# Substitutions in a minibinder against a Bacteroidaceae transposase

The target was a PD-(D/E)XK nuclease family transposase from Bacteroidaceae.

Target sequence: MERNNNYDLKLAGYIWSILRTRPIVMMSWGIDTNTVRPVNLGLEFHVQGFRHTGMVQVILDEGKDLFEIHLIPDSEGERKIIEDVYFDMLVSVIDENVEKTDDYEKRISEEYGIIRE

Starting binder sequence: NEEEKEITEEEKKEFLLVLAINARKIGLKGLFEFGKEEVKKVKVENDLVKILEVFPKVIKKIKKEEAENQ

All structures and binding outcomes described here were predicted by computation, and none was measured at the bench.

## I26F

Binder I26, in helix 1, only grazed target Q48. With phenylalanine there, the variant scored above the starting design and became the running best. The ring rested against Q48, probably covering surface that isoleucine could hardly reach, although binder L16 lost its contact with target I114.

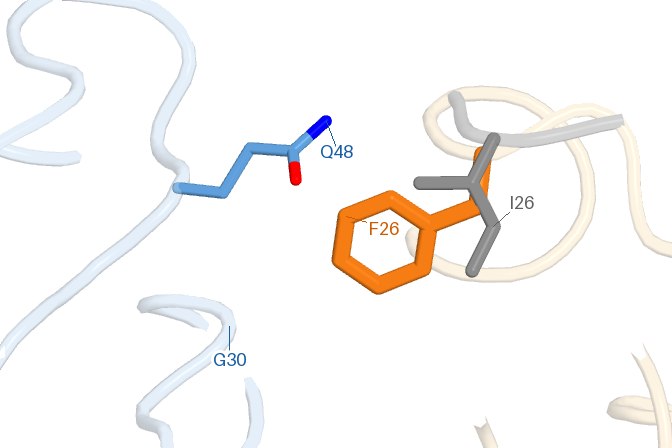
I26F near target G30 and Q48, with the old side chain in gray, the new one in orange and target residues in blue. Only one of the repeated predictions is pictured each time, with dashes for its possible hydrogen bonds; the text counts only contacts that most of the models share.

## L52M

Methionine replaced binder L52, a helix 3 residue that nestled among target P23, M26, M27 and T33 and hydrogen-bonded to T33 through its backbone. The variant scored far below the running best and was set aside. It could not be placed reliably on the target, which suggested that the site needed leucine's shape as well as its hydrophobicity.

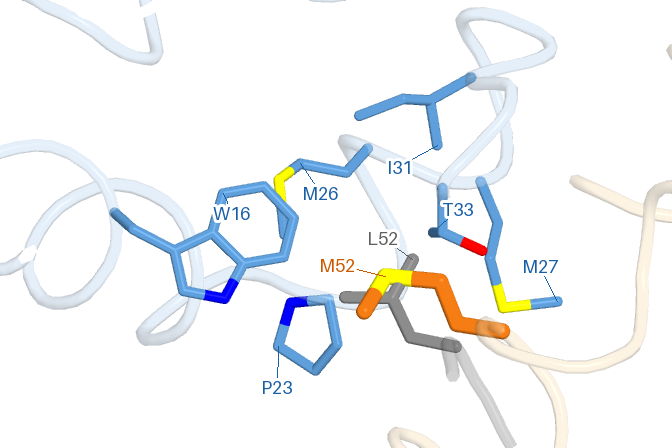
L52M among target W16, P23, M26, M27, I31 and T33.

## V49L

Binder V49, also in helix 3, touched target P23. Changing it to leucine strengthened the modelled interaction, and I26F/V49L became the running best. The longer side chain kept P23 and reached target R20 too, a gain that apparently outweighed binder L17 losing touch with target I114 and R116.

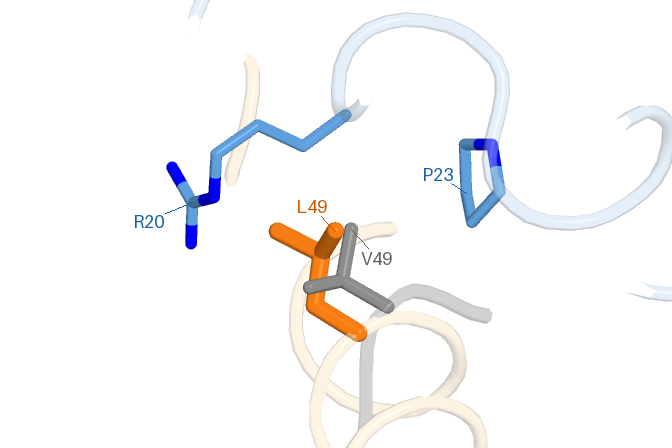
V49L beside target R20 and P23.

## V42I

Binder V42 lay in a loop and made no consistent contact with the target. The isoleucine variant was a better predicted binder, so V42I was carried forward. I42 did not engage the target either. Elsewhere, binder A20 took over from binder R24 in packing against target E111, but the contacts did not clearly explain the gain.

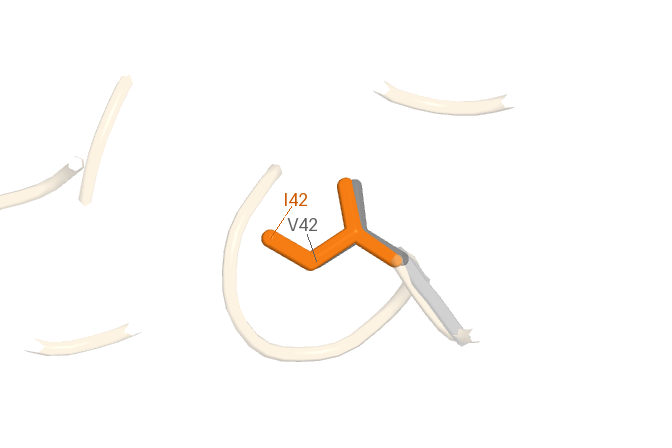
V42I, with no target residue near enough to be drawn.

## F55M

In helix 3, binder F55 leaned on target M27. With methionine in its place, the design scored above the running best, which now became I26F/V42I/V49L/F55M. M55 only brushed M27, while binder E45 gained a contact with target P23. A slimmer, more flexible side chain may have let the helix settle more comfortably.

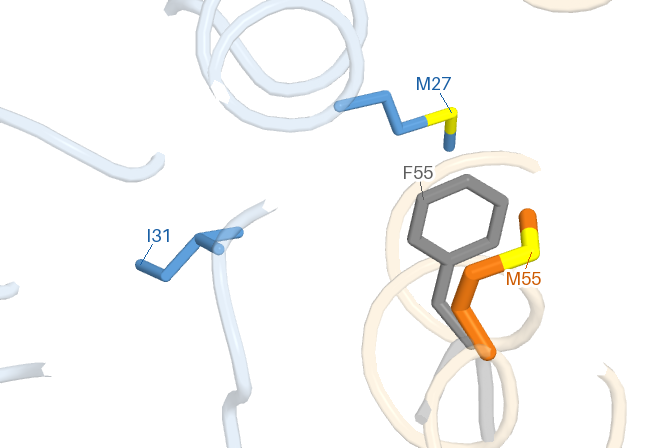
F55M near target M27 and I31.

## P56T

Binder P56, in helix 3, lay against target D32, T33 and N34. Threonine weakened the modelled interaction and was not kept. It still touched D32 and formed hydrogen bonds to that residue and to the backbone of target I31. These bonds probably did not repay the packing lost at T33 and N34.

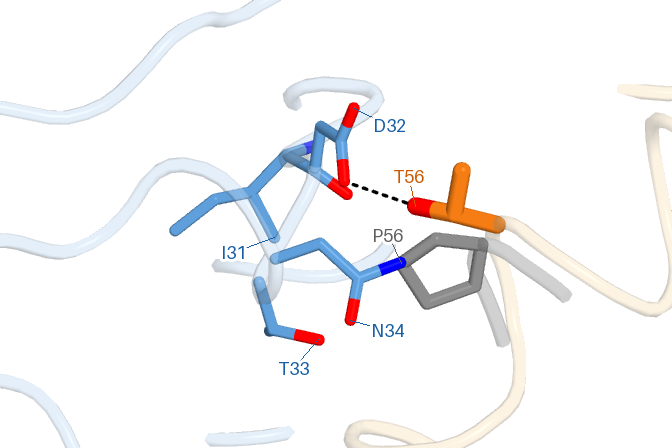
P56T alongside target I31, D32, T33 and N34.

## F15A

Binder F15, which contacted target M27 from helix 1, was changed to alanine. The result was a far poorer predicted binder, and F15 stayed. A15 touched target I24 instead, and the contacts of nearby binder L17 rearranged. A methyl group was probably too small to bury the nonpolar surface that the ring had covered.

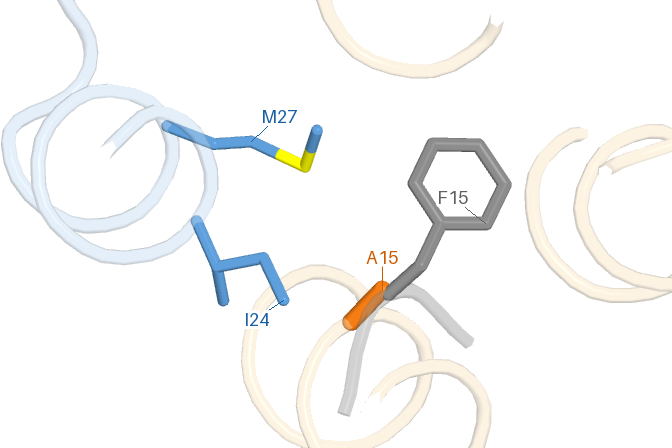
F15A with target I24 and M27.

## F26T

Threonine took the place of binder F26, whose ring rested on target Q48. This variant scored below the running best and was dropped. Like the original isoleucine, T26 scarcely reached Q48, consistent with a short, branched side chain being less useful here than a broad ring.

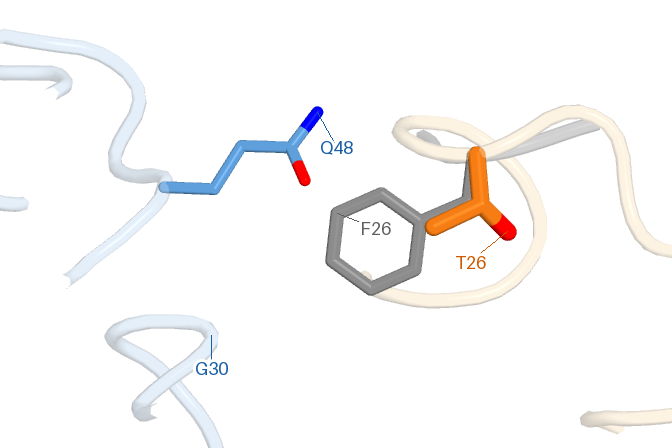
F26T near target G30 and Q48.

## F26K

The same binder ring on target Q48 was next exchanged for lysine. The modelled interaction became far weaker, so F26 remained. No dependable binding arrangement emerged. Since lysine had length to spare, the position probably favored an uncharged, aromatic surface over reach alone.

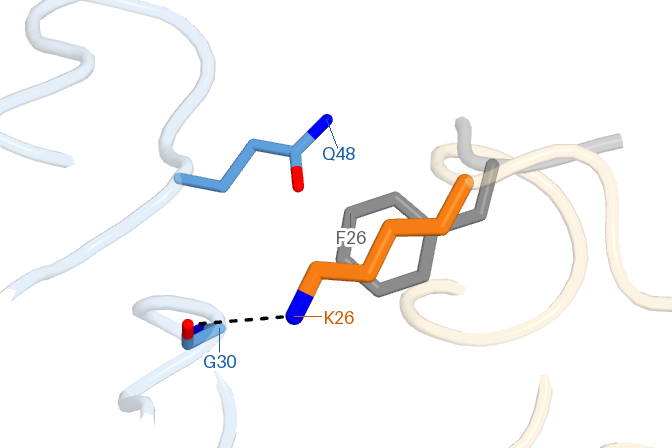
F26K near target G30 and Q48.

## F32I

Binder F32, in helix 2, met target I115 in the running best. With isoleucine there, the variant scored far below that design and was discarded. Its position on the target was uncertain. The ring may have been needed to reach I115, to support the binder's own fold, or both.

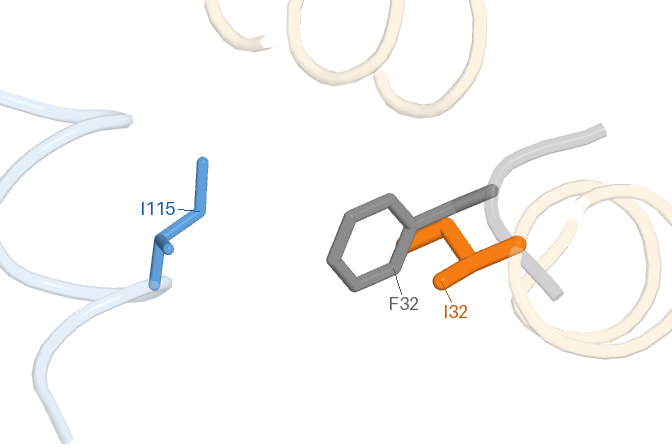
F32I with target I115, the variant superposed on the earlier design's pose.

## P56S

Serine was substituted for binder P56, the residue lying along target D32, T33 and N34. This gave a far poorer predicted binder, and proline was retained. The complex was too uncertain for its contacts to be read. Both serine and threonine gave up proline's rigid ring, and serine may have fared worse because it offered even less nonpolar surface.

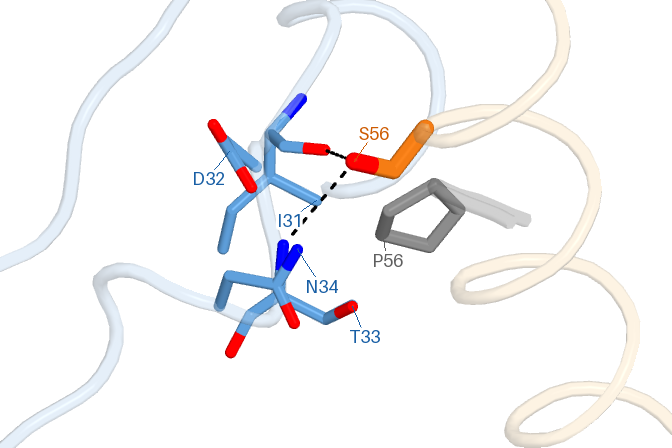
P56S alongside target I31, D32, T33 and N34.

## R24L

Binder R24, in helix 1, formed a salt bridge with target E111. Leucine made the modelled interaction much weaker and was not adopted. The variant had no well-defined placement, plausibly because the lost charge pair had helped to position helix 1.

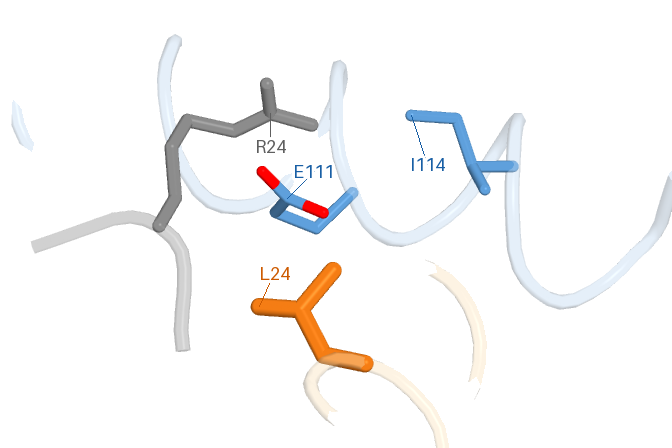
R24L with target E111 and I114, the variant superposed on the earlier design's pose.

## L52T

Binder L52, seated among target P23, M26, M27 and T33, was changed to threonine. The variant scored far below the running best, which kept its leucine. T52 only skimmed those residues and target I31, the backbone hydrogen bond to T33 disappeared, and binder P56 lost target N34. Threonine was probably too small and polar for a site where flexible methionine had also been a poor match.

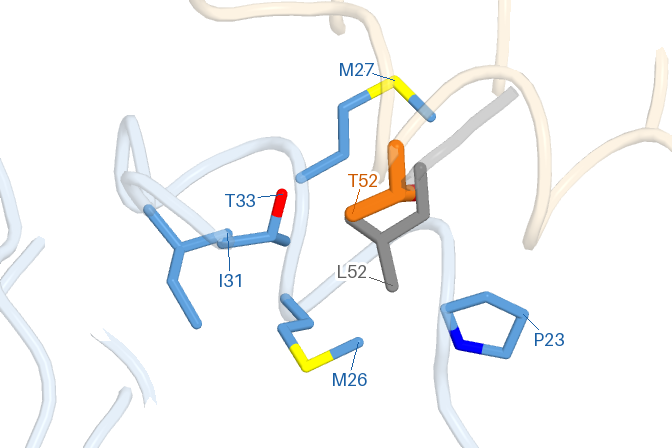
L52T among target P23, M26, M27, I31 and T33.

## E53A

Alanine replaced binder E53, a helix 3 residue whose backbone hydrogen-bonded to target T33. The design was a far poorer predicted binder and went no further. The binder shifted on the target, A53 made no lasting contact, and the salt bridge from binder E3 to target R20 was lost. Alanine could in principle have made the same backbone bond, so the contacts left the role of the glutamate side chain unexplained.

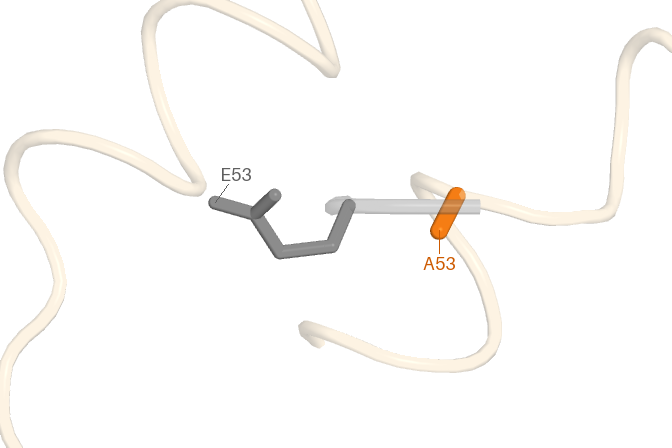
E53A, with the old binder superposed on the new pose and no target residue near enough to be drawn.

## K25V

Binder K25, in helix 1, hydrogen-bonded to the backbones of target S28 and Q48, lay against target F50 and formed a salt bridge with target E99. With valine there, the modelled interaction grew far weaker, and lysine stayed. V25 touched target F50 and Y104, but the polar interactions were gone and the binder moved. Nonpolar packing apparently could not replace an amino group held by several partners.

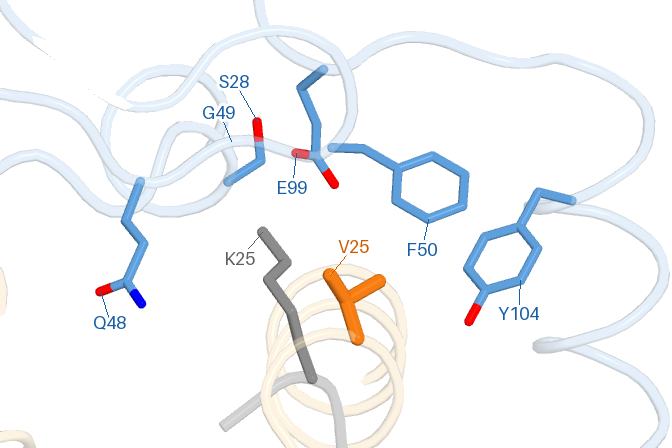
K25V among target S28, Q48, G49, F50, E99 and Y104.

## R24V

Valine was tried in place of binder R24, the salt-bridge partner of target E111. It scored far below the running best and was rejected. As with leucine, no trustworthy complex was predicted. Similar results from two differently shaped nonpolar residues pointed to the missing charge and reach as the likely cause.

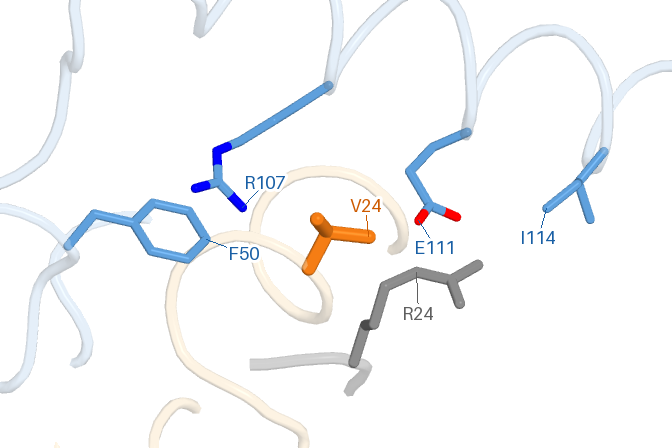
R24V with target F50, R107, E111 and I114, the variant superposed on the earlier design's pose.

## L48M

Binder L48, in helix 3, sat against target P23, I24 and M27. The methionine variant was a poorer predicted binder, leaving the running best unchanged. M48 kept the same partners, so the local contacts offered no clear reason. Farther away, binder L17 traded target E111, Y112 and I115 for S109, perhaps reflecting a less favorable seating of helix 1.

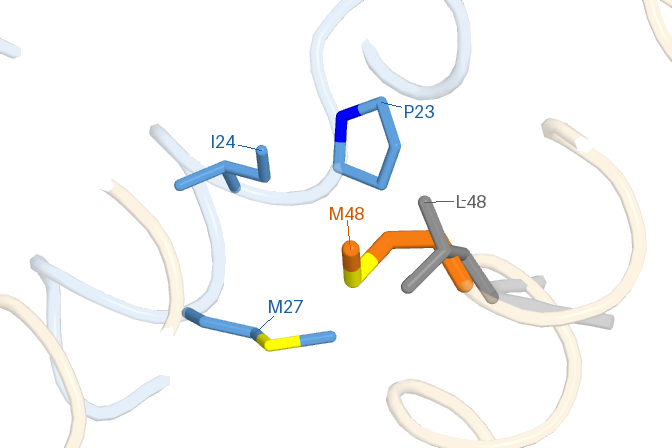
L48M with target P23, I24 and M27.

## I26F/V42I/V49L/F55M and the target's preferences

The best design overall was I26F/V42I/V49L/F55M. It scored far above the start, and its interface was predicted with confidence.

Final binder sequence: NEEEKEITEEEKKEFLLVLAINARKFGLKGLFEFGKEEVKKIKVENDLLKILEVMPKVIKKIKKEEAENQ

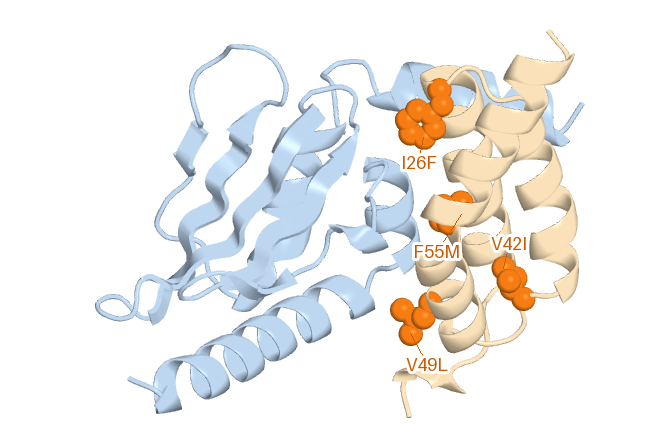
The whole final complex, with the target in pale blue, the binder in pale orange and the side chains that differ from the start as orange spheres.

The predictions favored a binder that covered the target's hydrophobic P23, I24, M26 and M27 with well-fitted nonpolar side chains from helices 1 and 3. On the binder, that meant phenylalanine at 15 and leucines at 48, 49 and 52, with proline at 56 lying along target D32 to N34. Aromatic rings were also preferred at binder positions 26 and 32, facing target Q48 and I115 respectively. Binder I42 and M55 helped with little or no target contact, presumably indirectly.

The predictions also favored long, positively charged side chains on helix 1: binder R24 for target E111, and binder K25 for target E99 and the backbones of target S28 and Q48. Glutamate was preferred to alanine at binder 53, for reasons that stayed unclear. The substitutions to avoid were those that traded these charges for nonpolar groups, shrank the large hydrophobic side chains, put polar residues at 26 or 56, or exchanged leucine for methionine at 48 or 52.